A proline in a surface loop, flanked by a phenylalanine and a glycine, was the landmark of this site on a nuclear transport factor 2 family protein from Pseudomonadota. Around it lay a helix bearing a lysine and a tyrosine, the edge of a sheet, and another loop with a glutamate and an asparagine. The binder was an 85-residue helical miniprotein. All structures and effects described here came from computation, and none from experiment.

Target sequence: MQNLPPVLVAYFDAANTQNVDAFVACFTPDAQVKDENSIHQGHENIAIWNRGVNKKYNCMHVVKSWDQTNGGADAGVEVSGTFPGSPVNLTFRFTLLDDKISALEIG

Starting binder: NHLPRRERRRLRRIINRIIRKIDRIKEKLFAFVKGEEPDVNPADADPNDGPIDEIIAGMTIPQAQTAWVILRLLKKLLIRILKLL

This is the structural model for those sequences.
């Protein structure tokens, strides 16, 4: 696997260790996360979302593939957790700005 | 295919109502598989869920897991339809 941008390595490490402060630090202050039909805007809401996912699903992420895009990266990620359909393969579509995540869409 | 704006808004509302129902049922299935109480927002509770609750109570764990996956895929399709409206 080619080297992910450092901020995305930090993202998945924070997600897998449930380190909410490190997770939020990966995002720009006004970043947006779109998870299915839900939108989480800004650091406070992203922290609330991450804490909720950690508590409910206890997820682990294994990056299987990724490609550089115009303005970011798309990652193919195997996500496992307590949900009934675990594991599932999801696409994480990252937009990067100044070496931080300005947008993330998971689907 | 160009629907009038009022009809597009109505369809979006209907689809979002269906998505909320799917989310509620997925929470019931999740709780069933875990042996716990469902985490359902009281605002989304439906007093007509009796038949669904009976169906879920009669499932095996693999059946509940399969149902959850099917509902996830249906929700994903509905979200794509919303993006077209």

The starting binder met the target with its first and third helices. Each step was made on the best design so far, called the incumbent, and compared with it.

## Step 1: position 65

Carrying tyrosine in place of Gln65, the binder was predicted to be far weaker than the incumbent. Gln65, in the third helix, had rested against the target's Pro84, whereas the variant could not be placed reliably on the target. A rigid aromatic ring may have been harder to fit beside that loop than a flexible chain. The starting design remained the incumbent.

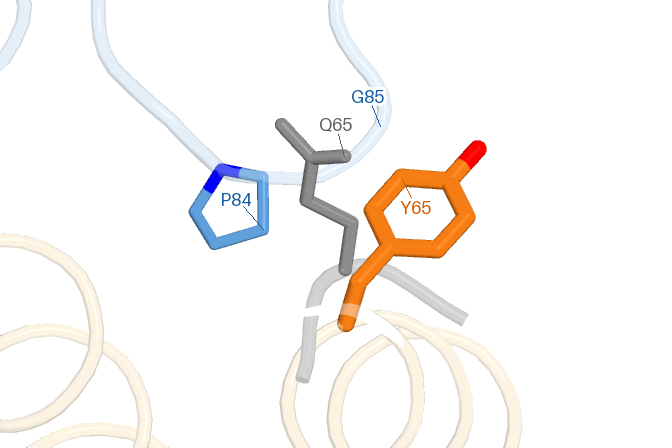
Tyrosine in place of binder Gln65 near target Pro84 and Gly85, with the old side chain gray, the new one orange and the target's residues blue. Throughout, dashed lines are the polar contacts of just the one model drawn; the description keeps to bonds found in a majority of the models.

## Step 2: positions 69 and 79

With isoleucine in place of Val69 and alanine in place of Ile79, affinity declined in silico. Both positions lay in the third helix. Val69 had only grazed the target's Gly85, and isoleucine made fuller contact with it. Ile79 had covered the target's Glu36 and Asn37, which alanine no longer reached steadily. Elsewhere, the binder's Lys26 gained a salt bridge to Glu36, and its Lys83 came near the like charge of the target's Lys34.

Losing the bulk of Ile79 was a plausible cause, though neither replacement was tested alone. Both were dropped.

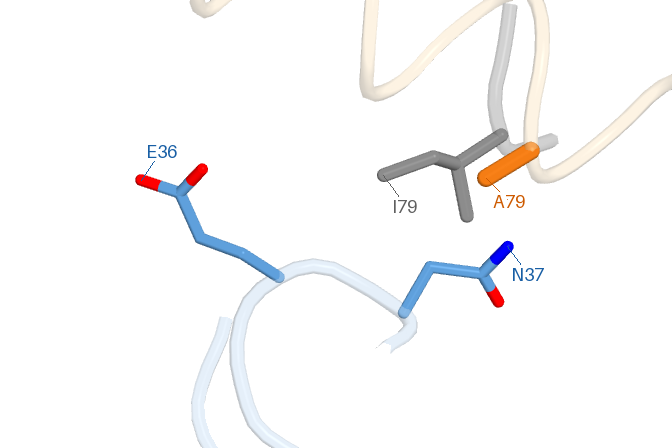
Alanine in place of binder Ile79, with target Glu36 and Asn37.

## Step 3: positions 30 and 39

Tyrosine in place of Phe30 was evaluated together with glutamine in place of Asp39, and this binder was expected to bind more weakly than the incumbent. Phe30, in the first helix, had nestled among the target's Lys56, Tyr57, Thr82, Phe83 and Pro84. Asp39, in a loop, had merely brushed Lys56.

The variant had no dependable bound model, so any explanation was tentative. The added hydroxyl may have fitted poorly in enclosed surroundings, or the loss of a negative charge near Lys56 may have mattered. Neither replacement was kept.

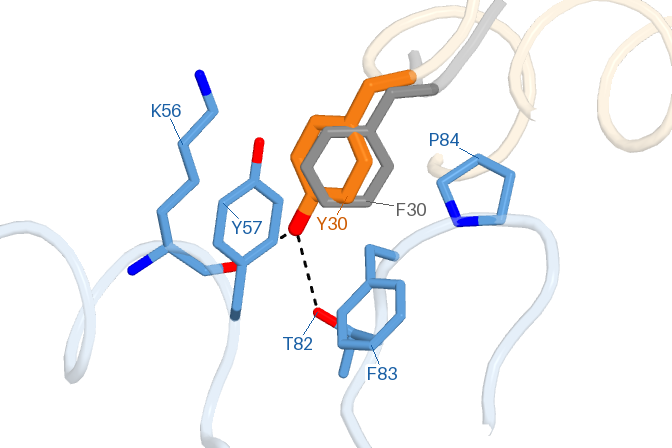
Tyrosine in place of binder Phe30, with target Lys56, Tyr57, Thr82, Phe83 and Pro84.

## Step 4: positions 65 and 76

In this binder, glutamate in place of Gln65 and arginine in place of Lys76 boosted predicted binding. Their own contacts hardly changed: glutamate lay against the target's Pro84 as glutamine had, and arginine, like lysine, only skimmed the target's Gly107.

The differences appeared elsewhere. The binder's Val69 reached Pro84, its Lys26 formed a salt bridge with the target's Glu36, and its Lys75 gained a hydrogen bond to that glutamate's backbone. Meanwhile, binder Phe30 lost touch with Thr82 and Phe83, and binder Trp68 with Gly85. This suggested a small resettling of the interface, attributable to neither replacement alone. The pair entered the incumbent.

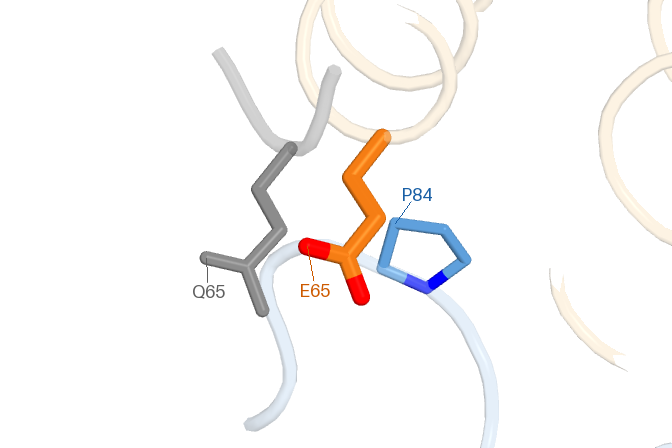
Glutamate in place of binder Gln65, with target Pro84.

## Step 5: positions 16 and 34

The variant with phenylalanine in place of Asn16 and tyrosine in place of Lys34 was predicted to roughly preserve affinity. In the first helix, Asn16 had donated or accepted a hydrogen bond with the target's Asn37, which phenylalanine could not replace and scarcely touched. Lys34 had been at the fringe of the target's Lys56 and Thr82. Tyrosine there lay across Thr82, Phe83 and Pro84 and hydrogen-bonded to the Phe83 backbone, while the binder's Phe30 traded Pro84 for Phe83.

A gain at one position may have offset a loss at the other. The incumbent stayed.

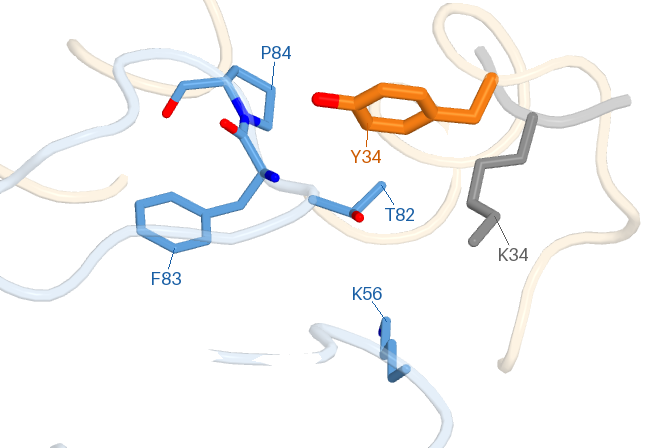
Tyrosine in place of binder Lys34, with target Lys56, Thr82, Phe83 and Pro84.

## Step 6: positions 27 and 30

Aspartate in place of Glu27, with leucine in place of Phe30, seemed to enhance modelled affinity. The shorter acid retained the salt bridge to the target's Lys56. Leucine kept contact with Lys56 and Tyr57 but gave up Pro84. The binder's Lys34 now formed hydrogen bonds to Thr82 and the Lys56 backbone, while its Lys26 lost the bridge to Glu36.

The smaller side chains perhaps let this end of the first helix settle where Lys34 could reach its partners. Position 30 evidently did not need an aromatic ring. Both replacements were carried forward.

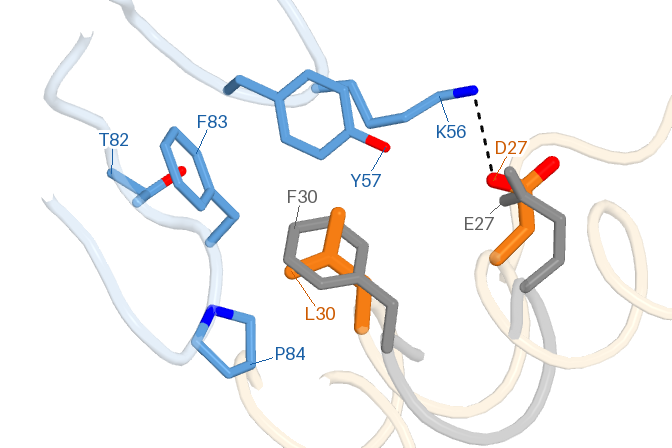
Leucine in place of binder Phe30 and aspartate in place of Glu27, with target Lys56, Tyr57, Thr82, Phe83 and Pro84.

## Step 7: position 40

Carrying glutamate in place of Val40, the binder was predicted to bind much like the incumbent. Neither side chain at this loop position made lasting contact with the target, which probably explained why adding a charge mattered so little. Valine was retained.

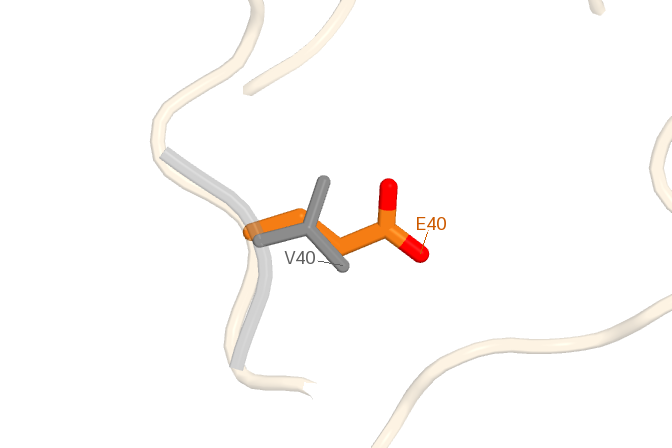
Glutamate in place of binder Val40, with no target residue close enough to be drawn.

## Step 8: position 34

With arginine in place of Lys34, computed affinity improved over the incumbent. Arginine kept the hydrogen bonds to the target's Thr82 and Lys56 backbone and added one to the Thr82 backbone, although the binder's Leu30 lost contact with Tyr57.

A guanidinium group can donate hydrogen bonds across a wider span than lysine's amine, which likely suited the backbone carbonyls of the target's helix and loop. As a lone replacement, Arg34 could be credited with the gain, and it joined the incumbent.

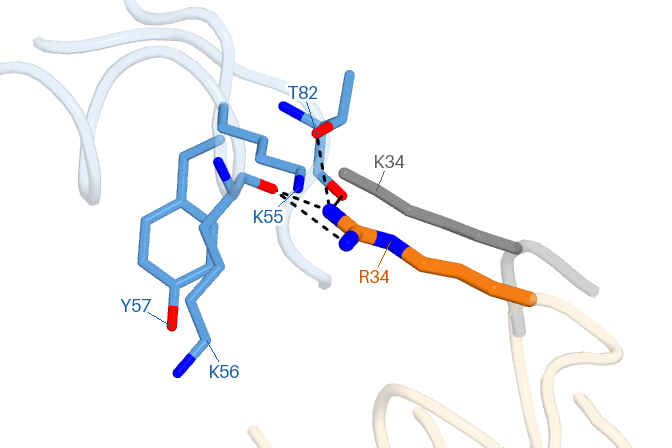
Arginine in place of binder Lys34, with target Lys55, Lys56, Tyr57 and Thr82.

## Step 9: position 61

Threonine in place of Ile61 was evaluated, and this binder was expected to bind about as strongly as the incumbent. Although it belonged to the third helix, the position had no persistent target contact with either residue. The binder's Asp23 ceased to sit near the like charge of the target's Glu36, without evident benefit. Isoleucine stayed.

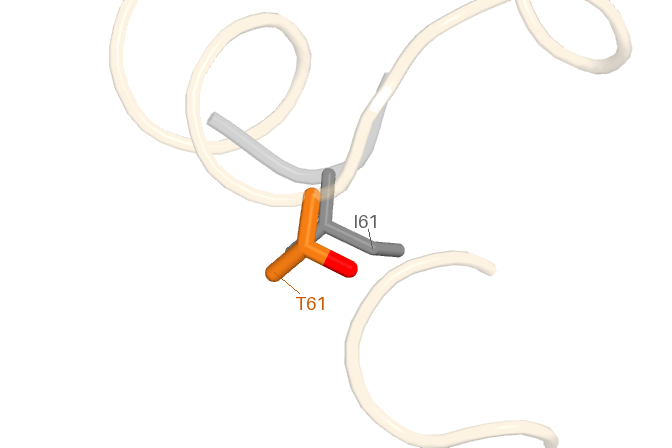
Threonine in place of binder Ile61, with no target residue near enough to be shown.

## Step 10: positions 47 and 72

In this binder, glutamate in place of Pro47 and phenylalanine in place of Arg72 strengthened predicted binding. Loop position 47 stayed clear of the target throughout. At position 72, phenylalanine took over arginine's contact with the target's Val88, and the binder's Arg76 gained a hydrogen bond to the backbone of Gly107.

A nonpolar ring is a natural partner for valine and avoids burying a charge, so Phe72 was the likelier contributor, though an indirect effect of Glu47 could not be excluded. Both were adopted.

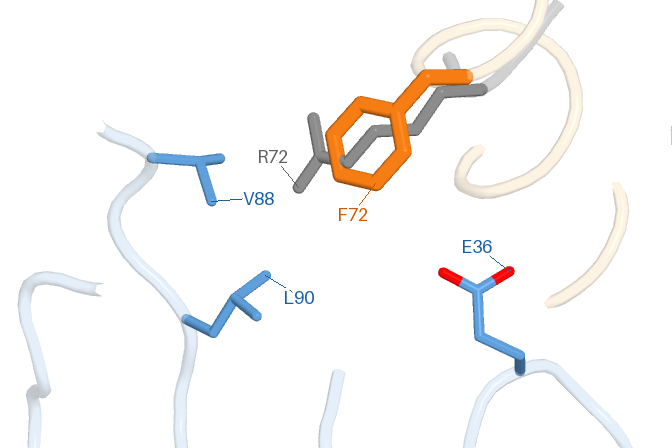
Phenylalanine in place of binder Arg72, with target Glu36, Val88 and Leu90.

## Step 11: position 68

The variant with glutamate in place of Trp68 was predicted to have sharply lower affinity. From the third helix, the tryptophan had spanned the target's Tyr57, Phe83 and Pro84. With glutamate, no trustworthy bound arrangement emerged. A small, charged side chain was presumably a poor substitute for a broad indole against this cluster of rings. The replacement was discarded.

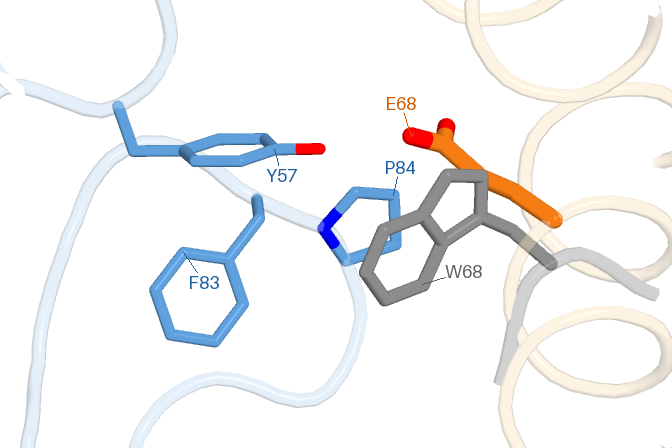
Glutamate in place of binder Trp68, with target Tyr57, Phe83 and Pro84.

## Step 12: position 68

Valine in place of Trp68 seemed to diminish modelled affinity severely. Valine still touched the target's Pro84 but fell short of Tyr57 and Phe83, and the return of the salt bridge from binder Lys26 to Glu36 did not compensate. Nonpolar character alone was therefore insufficient, and the patch appeared to need tryptophan's size or flat face. Trp68 was kept.

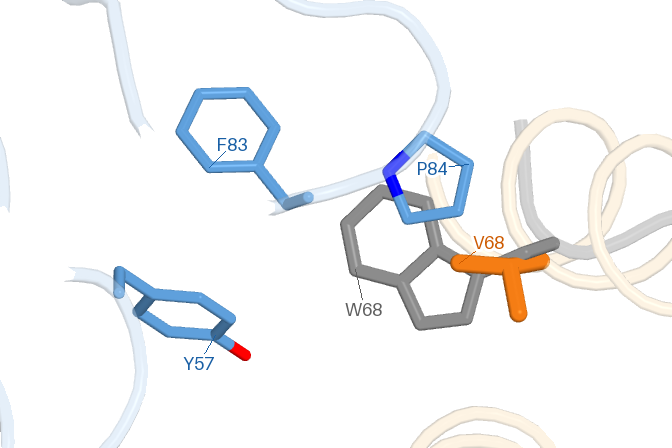
Valine in place of binder Trp68, with target Tyr57, Phe83 and Pro84.

## Step 13: position 69

Carrying alanine in place of Val69, the binder was predicted to be weaker than the incumbent. Valine had sat snugly against the target's Pro84, while alanine made only glancing contact. Removing the methyl branches probably left part of the proline ring uncovered. The incumbent was unchanged.

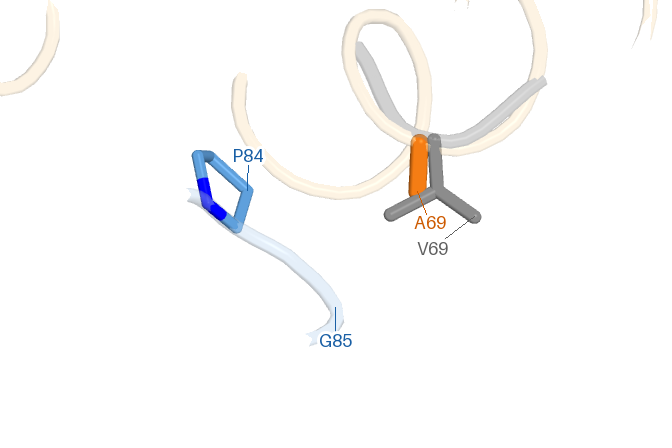
Alanine in place of binder Val69, with target Pro84 and Gly85.

## Step 14: position 72

With leucine in place of Phe72, affinity fell steeply in silico. Leucine did not hold the contact with the target's Val88, and the hydrogen bond from binder Arg76 to the Gly107 backbone disappeared too. Arginine and phenylalanine had both reached Val88, suggesting that length or a flat end group mattered here in addition to hydrophobicity. Phenylalanine remained.

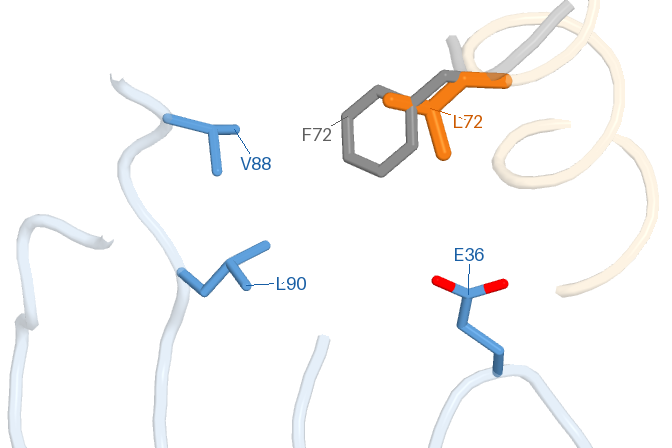
Leucine in place of binder Phe72, with target Glu36, Val88 and Leu90.

## Step 15: positions 68 and 75

Valine in place of Trp68 was evaluated with arginine in place of Lys75, and this binder was expected to bind far more weakly. Lys75 had lain along the target's Glu36, forming a salt bridge and a hydrogen bond to its backbone. The variant's position on the target was too uncertain to read contacts from.

Valine alone, without tryptophan's reach to Tyr57 and Phe83, had already caused a large predicted loss. The step thus showed only that arginine did not rescue it, and both replacements were set aside.

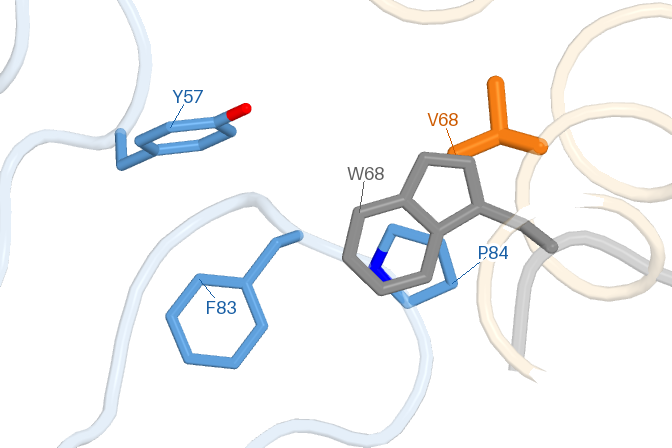
Valine in place of binder Trp68 in the double variant, with target Tyr57, Phe83 and Pro84.

## Step 16: positions 68 and 75

In this binder, isoleucine in place of Trp68 and tyrosine in place of Lys75 greatly reduced predicted binding. Again, no credible bound model resulted. Isoleucine lacked the indole that had covered the target's Tyr57, Phe83 and Pro84, and tyrosine lacked the charge that had paired with Glu36. The earlier results at position 68 made the first loss a likely cause, leaving the cost of the second unknown. Neither replacement was kept.

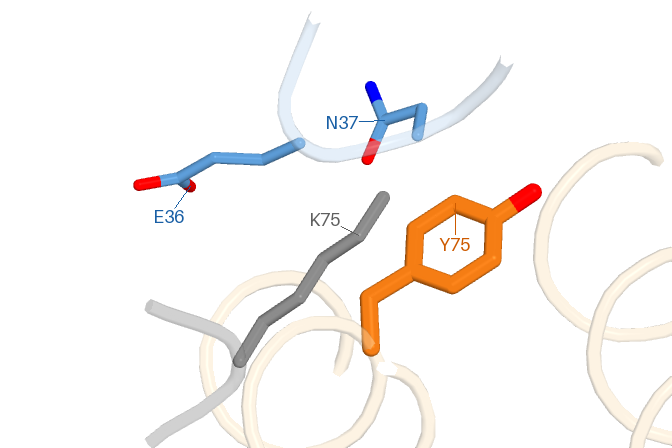
Tyrosine in place of binder Lys75, with target Glu36 and Asn37.

## Step 17: position 65

The variant with lysine in place of Glu65 was predicted to keep about the same affinity. Lysine leaned against the target's Pro84 just as glutamate had. Since reversing the charge made little difference, the contact probably depended on the flexible aliphatic stem shared by glutamine, glutamate and lysine but absent from tyrosine. Glutamate was retained.

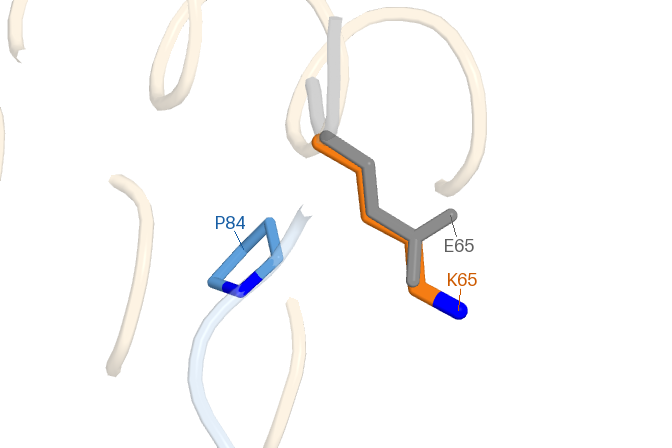
Lysine in place of binder Glu65, with target Pro84.

## The resulting design

The best design overall was the incumbent from step 10, carrying Asp27, Leu30, Arg34, Glu47, Glu65, Phe72 and Arg76. It was predicted to bind far better than the starting design, and its interface was modelled with confidence.

Final binder: NHLPRRERRRLRRIINRIIRKIDRIKDKLLAFVRGEEPDVNPADADENDGPIDEIIAGMTIPQAETAWVILFLLKRLLIRILKLL

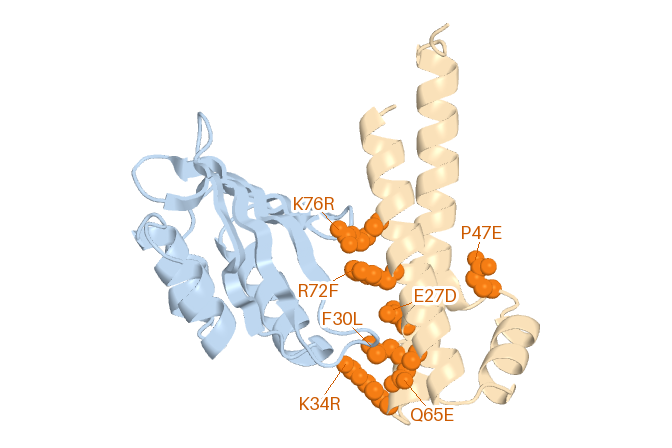
The whole final complex, with the target pale blue, the binder pale orange and the side chains that differ from the start as orange spheres.

## What the target wanted

The predictions favored broad nonpolar cover of the target's Tyr57, Phe83 and Pro84. Binder Trp68 supplied it, and every variant lacking that residue fared far worse. Around Pro84, they favored valine over alanine at binder position 69 and a flexible chain of either charge over tyrosine at 65. Against the target's Val88, they favored phenylalanine at 72, where leucine was a costly substitute.

Along the first helix, the predictions favored arginine at 34 for hydrogen bonds to the target's Lys56 backbone and Thr82. They also favored the pairing of leucine at 30 with aspartate at 27, which bridged to Lys56. The best design further held the target's Glu36 and Asn37 through binder Asn16, Lys75 and Ile79, the Gly107 backbone through Arg76, and Glu105 through Lys83, although no step isolated those contributions. Like charges remained between binder Asp23 and target Glu36, and between binder Lys83 and target Arg93.

The replacements to avoid were chiefly those that shrank positions 68, 69 or 72 or put tyrosine at 65. Tyrosine at 30 and alanine at 79 were also suspect, though each appeared only in a pair, while the replacements tried at 40 and 61, away from the target, offered no predicted gain.